# Fitting a minibinder to the helical face of a DUF1652 protein

A surface that mixes greasy and polar side chains sets a binder two tasks at once. It has to cover exposed hydrocarbon, and it has to leave the neighbouring polar groups with either water or a partner. The site on this DUF1652 domain-containing protein from Pseudomonas posed that problem, with leucines and isoleucines lying among asparagine, threonine and charged residues.

The target sequence: MLSTLELRHLIESAFLPLSCECRIDPGGSLHAQIFEPVTGRVELLVTGIPASSLSGNLAITKLIGDIRHDLKATHERRGLQRIR

The starting minibinder, 94 residues long: PSPEDMRILEALLGYAERLRAFYERERRERPLLRPDADRALLVANFSEGAIKELMQMGPEQGDFIRSQIGELVDMNVAMFAYYMRTRRRVEENQ

Modelled complex:
Amino acid sequence: MLSTLELRHLIESAFLPLSCECRIDPGGSLHAQIFEPVTGRVELLVTGIPASSLSGNLAITKLIGDIRHDLKATHERRGLQRIR
Amino acid sequence: PSPEDMRILEALLGYAERLRAFYERERRERPLLRPDADRALLVANFSEGAIKELMQMGPEQGDFIRSQIGELVDMNVAMFAYYMRTRRRVEENQ
């Protein structure tokens, strides 16, 4: 089992070269802001994920994959259209 | 897993183990990079655990297994690139 600090660091490492600021609020919900580190542009916000749902390695890997999928979709939309 | 997926998982486990050994050596030899090596070790160690869990799944879950293999590879490749970039940056500032 990963500690809260280890879980945060793992998630923050999962989206390199993009930066990620991850926190777990007192209620146990995980929030992550993924952003381009040079410009500061926020690429994706993830909120409201129960940290208790991330107790297994595969649950964590699946979350990371889902977020990466959303990032690719966001990038594709931006690349195809300048106006959203 | 299918026999083909099991062979891939075994290869991926070996890759994660070699990364762990690399980062453990880096941690010893480059004290200024210890926090970065520890972060990279966390990713490698997590990956070993995830791979072992995937090895417990049935062959009917092959699509899910292959999807997770892809994510684990991408994560470790990106972490290695980040670690090496960070190392270069730190050494240039000495």

Every structure and binding outcome here was predicted by computer, and none was measured. Each variant was built on the reference, meaning the best design up to that point, and compared with it.

## Around target N57 and along binder helix 3

The first variant combined G to Y at position 49 with E to L at position 53, both in binder helix 2. G49 had only grazed target N57, while E53 hydrogen-bonded to N57 and lay against both it and L58. Computed binding dropped sharply. The model found no reliable placement for the binder. Crowding by the tyrosine or loss of the hydrogen bond could have been responsible.

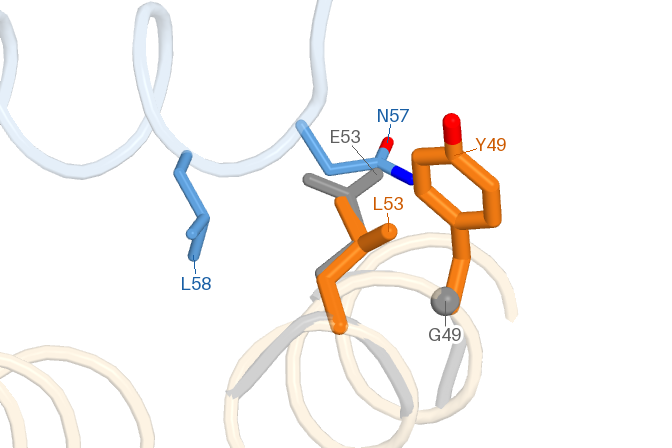
G to Y at position 49 and E to L at position 53, overlaid on the reference pose, with old side chains gray, new ones orange and target N57 and L58 blue. Throughout, dashed lines are the polar contacts of just the one model drawn; only those that persist from model to model count as bonds in the text.

Next came A to Y at position 50, where the alanine sat just within reach of target N57, L58 and T61. Predicted affinity decreased. The tyrosine pressed against those same residues, but binder E53 and L54 lost their packing with target L58, and binder E71 left target G65. The rigid ring probably wedged the surfaces apart.

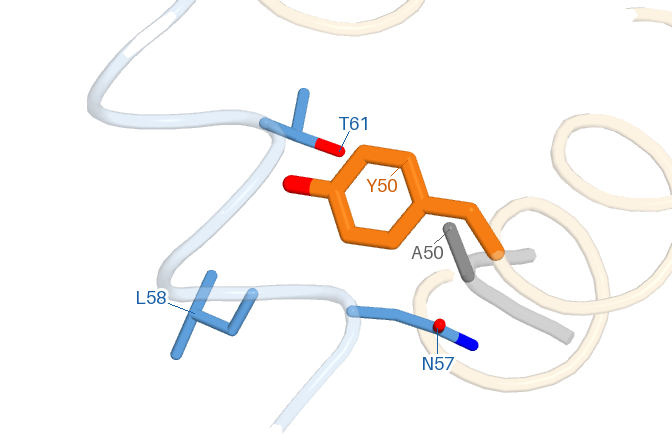
A to Y at position 50, beside target N57, L58 and T61.

In helix 3, A to L at position 78 enlarged a side chain that brushed target L16. By the model, this variant was less likely to bind. No dependable pose emerged, so a shortage of room for leucine is only a guess.

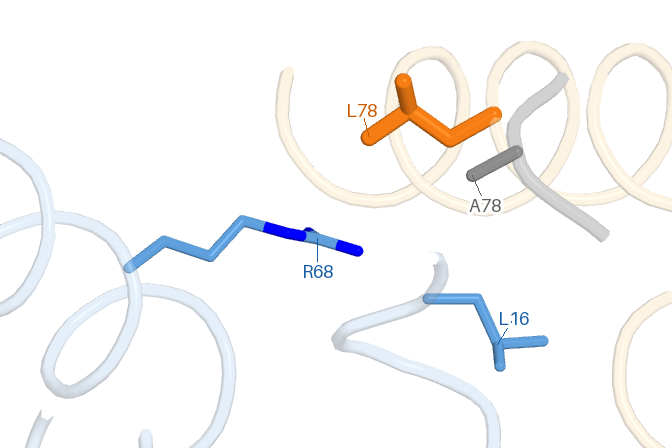
A to L at position 78, with target L16 and R68.

Another variant paired E to I at position 53 with E to S at position 71. E53 had been the hydrogen-bond partner of target N57, while E71 rested on target G65 and formed a salt bridge with R68. Computed binding went down. I53 still packed against target N57 and L58 without the hydrogen bond, S71 made only faint contact, and binder D74 also lost its bridge to R68. The missing polar pairings were a plausible cause, though neither mutation could be singled out.

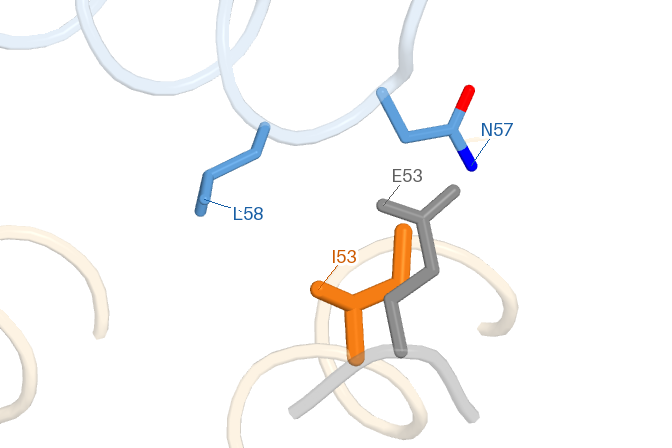
E to I at position 53, against target N57 and L58.

M to E at position 75 replaced a methionine that nestled against target A14 and I64. Predicted affinity fell, and the model could not settle on a pose. Those nonpolar neighbours would likely offer a carboxylate nothing in return for the water it had to shed.

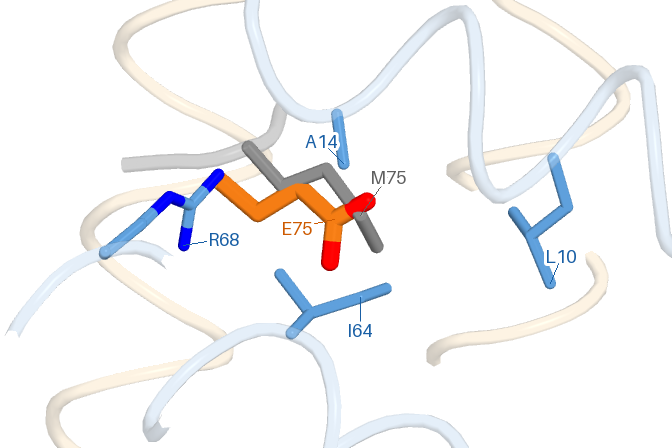
M to E at position 75, among target L10, A14, I64 and R68.

E to Y at position 53 changed only the glutamate facing target N57 and L58. The binder became less likely to bind, by the model, and its placement was uncertain. Together with the leucine and isoleucine variants, this suggested that glutamate suited the spot because it could both pack and accept a hydrogen bond from the asparagine amide.

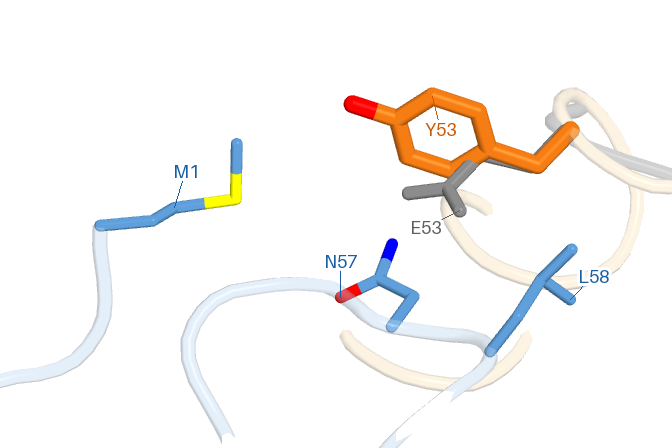
E to Y at position 53, near target M1, N57 and L58.

A to M at position 50 came together with L to A at position 54. A50 had skimmed target N57, L58 and T61, and L54 had leaned on L58. Computed binding stayed about level, and the starting design remained the reference. M50 packed against target N57 and L58 while A54 hardly reached L58, so a flexible chain gained at one position may have offset the bulk lost a turn away.

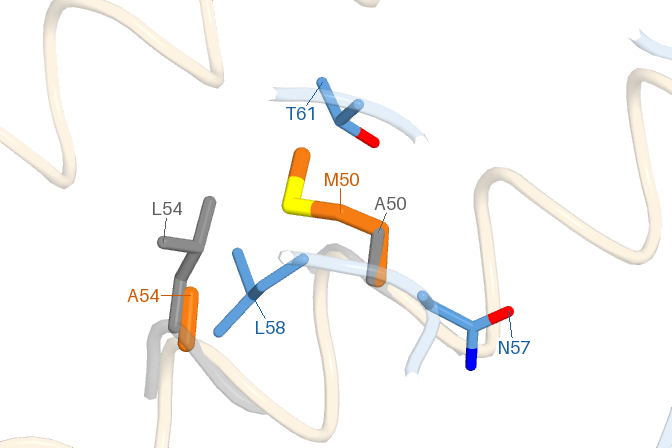
A to M at position 50 and L to A at position 54, with target N57, L58 and T61.

## The patches at target L16 and L58

Y to F at position 82 removed the hydroxyl from a ring lying on target L16. Predicted affinity was essentially unchanged, and the mutation was not carried forward. Phenylalanine made the same contact, which implied that the hydroxyl contributed little.

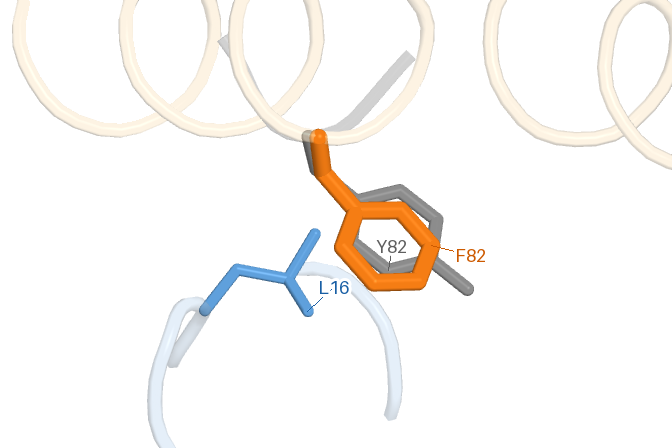
Y to F at position 82, next to target L16.

Q to L at position 68 altered a helix 3 residue that rested against target T61. Computed binding went up, and this variant became the reference. Binder L68 now packed against target L58 and K62. Elsewhere, binder F46 reached target L2, although polar links from binder R39 to target S13 and from binder E71 to target R68 were lost. Leucine probably matched the hydrocarbon of L58 and the lysine's long stem better than an amide could.

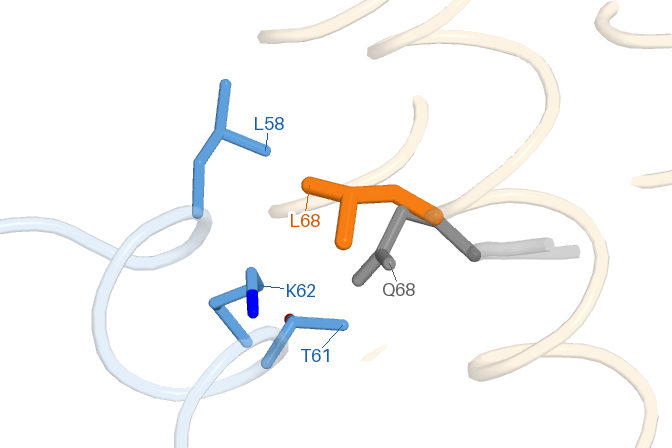
Q to L at position 68, with target L58, T61 and K62.

In a binder loop, M to L at position 57 exchanged a side chain that lay against target L58 in the new reference. Predicted affinity increased, and the mutation was kept. L57 made only glancing contact with that leucine, so the contacts did not explain the gain.

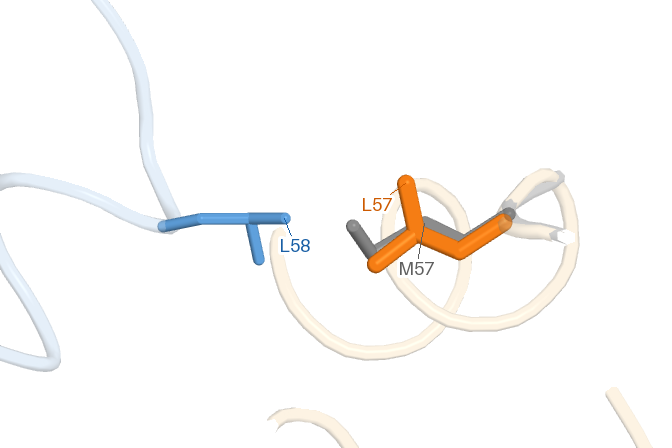
M to L at position 57, near target L58.

## The face of binder helix 2

A to Y at position 50 was then combined with L to F at position 54. The alanine had lightly touched target N57, L58 and T61, and the leucine had packed against L58. By the model, the variant was far less likely to bind. It yielded no trustworthy pose. Tyrosine had already been costly alone, and a second ring nearby may have added to the crowding.

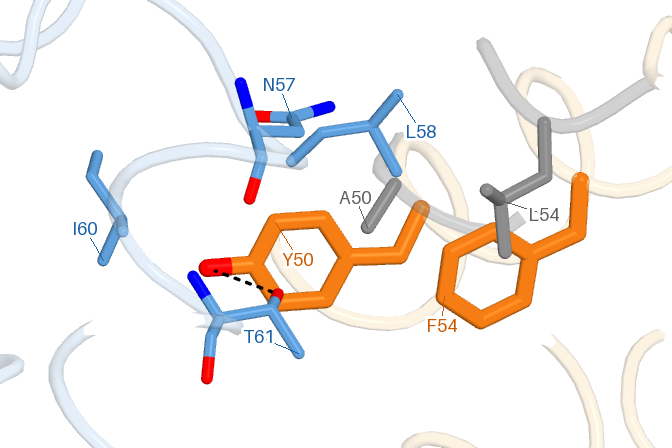
A to Y at position 50 and L to F at position 54, with target N57, L58, I60 and T61.

The next variant joined F to Y at position 46 with Y to W at position 82. F46 had sat among target L2, L10, N57, I60 and T61, while Y82 covered target L16 and P17. Computed binding fell steeply. Y46 hydrogen-bonded to the target backbone at N57 and T61 and to the T61 side chain, but lost L2, and W82 retained only L16. The new bonds may not have repaid the cost of burying a hydroxyl in a largely greasy pocket, though the tryptophan could share the blame.

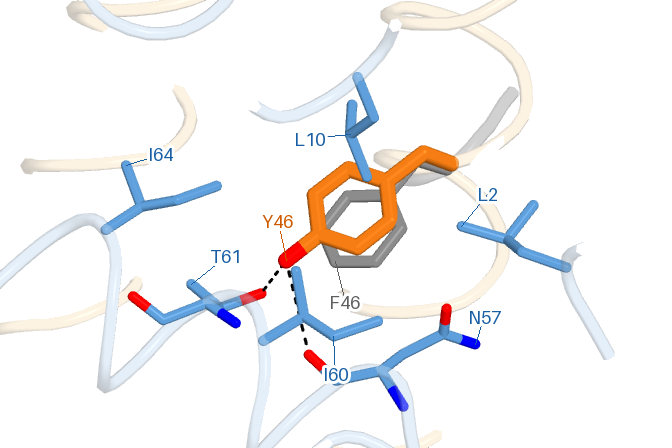
F to Y at position 46, among target L2, L10, N57, I60, T61 and I64.

F to P at position 46 and A to F at position 50 changed that same pocket residue along with the alanine bordering target N57, L58 and T61. Predicted affinity decreased greatly, and the binder could not be placed with confidence. Proline may have emptied the pocket and distorted the helix, while phenylalanine may have crowded position 50 as tyrosine seemed to.

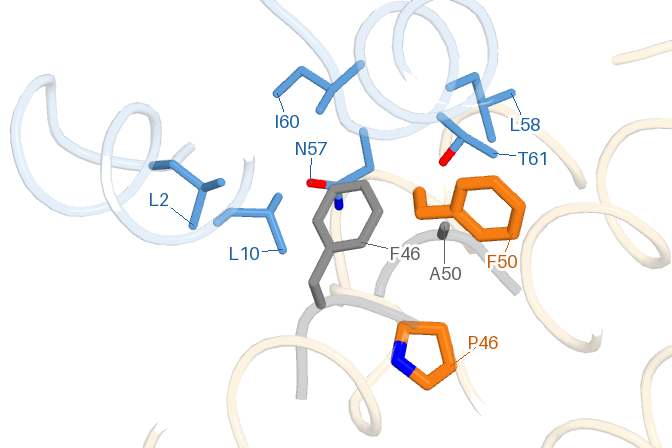
F to P at position 46 and A to F at position 50, overlaid on the reference pose with target L2, L10, N57, L58, I60 and T61.

## Target R68 and the surroundings of N57

D to I at position 74 replaced a helix 3 aspartate that, in this reference, scarcely reached target R68. The model rated the variant more likely to bind, making it the new reference. I74 packed against the arginine, and binder E71 regained its salt bridge to it. Arginine has a hydrocarbon stem as well as a charged tip, so one nonpolar neighbour and one acid may have served it better than two acids.

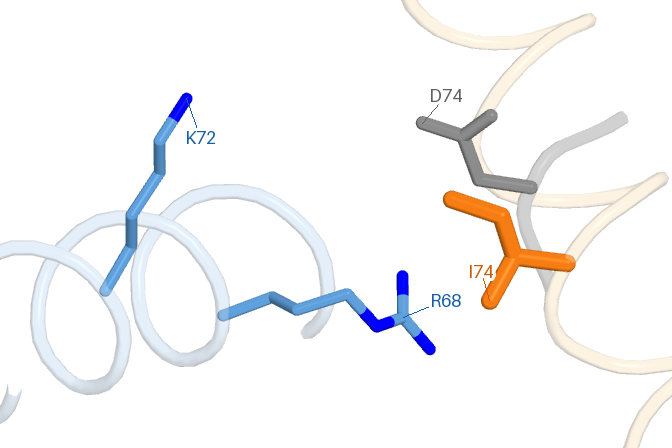
D to I at position 74, with target R68 and K72.

A to D at position 50 put a carboxylate where a methyl group had grazed target N57, L58 and T61. Computed binding went down by a wide margin. D50 packed against target N57 and L58 and hydrogen-bonded to T61 and the L58 backbone, while binder M75 lost touch with target A14. Stripping water from a charge in this close space probably cost more than those bonds returned.

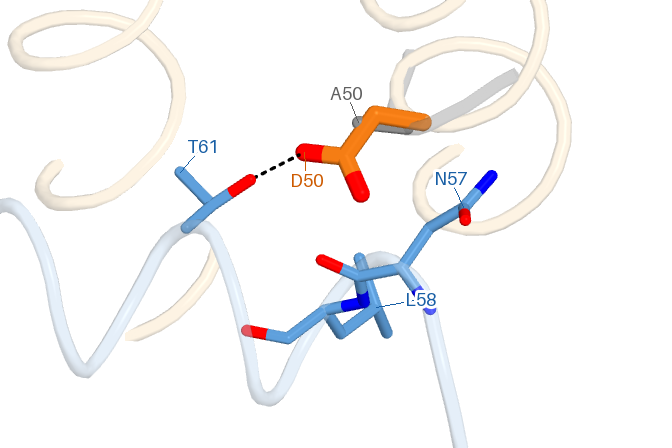
A to D at position 50, facing target N57, L58 and T61.

G to N at position 49 was paired with Y to H at position 82. The glycine had been in marginal contact with target N57, and the tyrosine had rested on target L16. Predicted affinity rose, and both mutations entered the reference. N49 still only brushed N57 and H82 stayed on L16, while binder R39 shifted from target E12 and S13 toward H9. These contacts offered no clear explanation, and neither mutation could be credited alone.

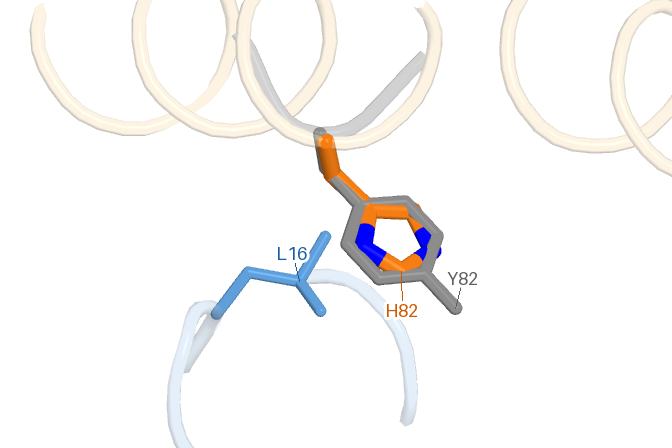
Y to H at position 82, beside target L16.

F to S at position 46 removed the ring held among target L2, L10, N57 and I60. This variant was much less likely to bind, by the model. Serine touched L10 and hydrogen-bonded to N57 but no longer reached L2 or I60, and binder F64 and L68 came away from target L58. As a lone mutation, it gave the clearest sign that the interface depended on filling this pocket.

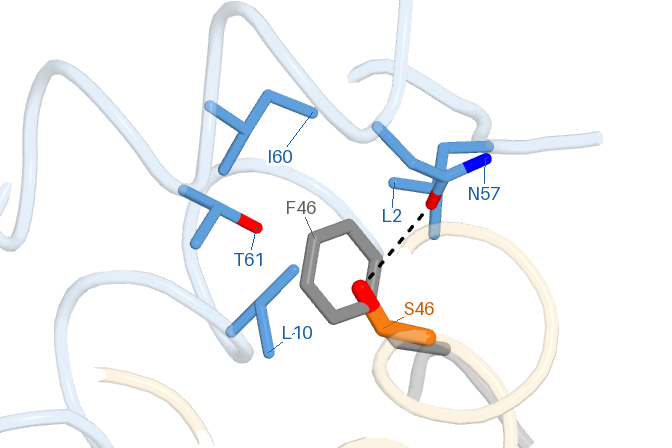
F to S at position 46, with target L2, L10, N57, I60 and T61.

## The whole interface

The best design carried G to N at position 49, M to L at position 57, Q to L at position 68, D to I at position 74 and Y to H at position 82. Its predicted affinity was far above that of the start, and its interface was modelled with confidence.

Its sequence: PSPEDMRILEALLGYAERLRAFYERERRERPLLRPDADRALLVANFSENAIKELMQLGPEQGDFIRSLIGELVIMNVAMFAHYMRTRRRVEENQ

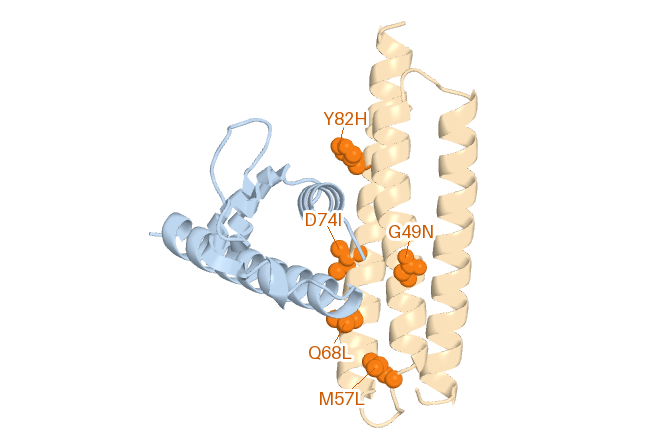
The final complex, with the target pale blue, the binder pale orange and side chains that differ from the start shown as orange spheres.

The predictions favored a nonpolar core built on binder F46, seated among target L2, L10, N57 and I60, with binder M75 against target I64. Around it, they favored leucine at binder position 68 against target L58 and K62, leucine in the loop at position 57, and isoleucine at position 74 along target R68. Glutamates fitted where they had partners, with binder E53 at target N57 and binder E71 at target R68. Position 82 accepted tyrosine, phenylalanine or, alongside N49, histidine over target L16.

The changes to avoid, by the same predictions, were replacing F46, trading E53 for a hydrophobic or aromatic residue, putting an acid at binder position 50 or 75, and adding a ring at position 50 or a leucine at position 78. At positions 46 and 50, the model preferred a nonpolar side chain of suitable size even when a polar one made extra hydrogen bonds.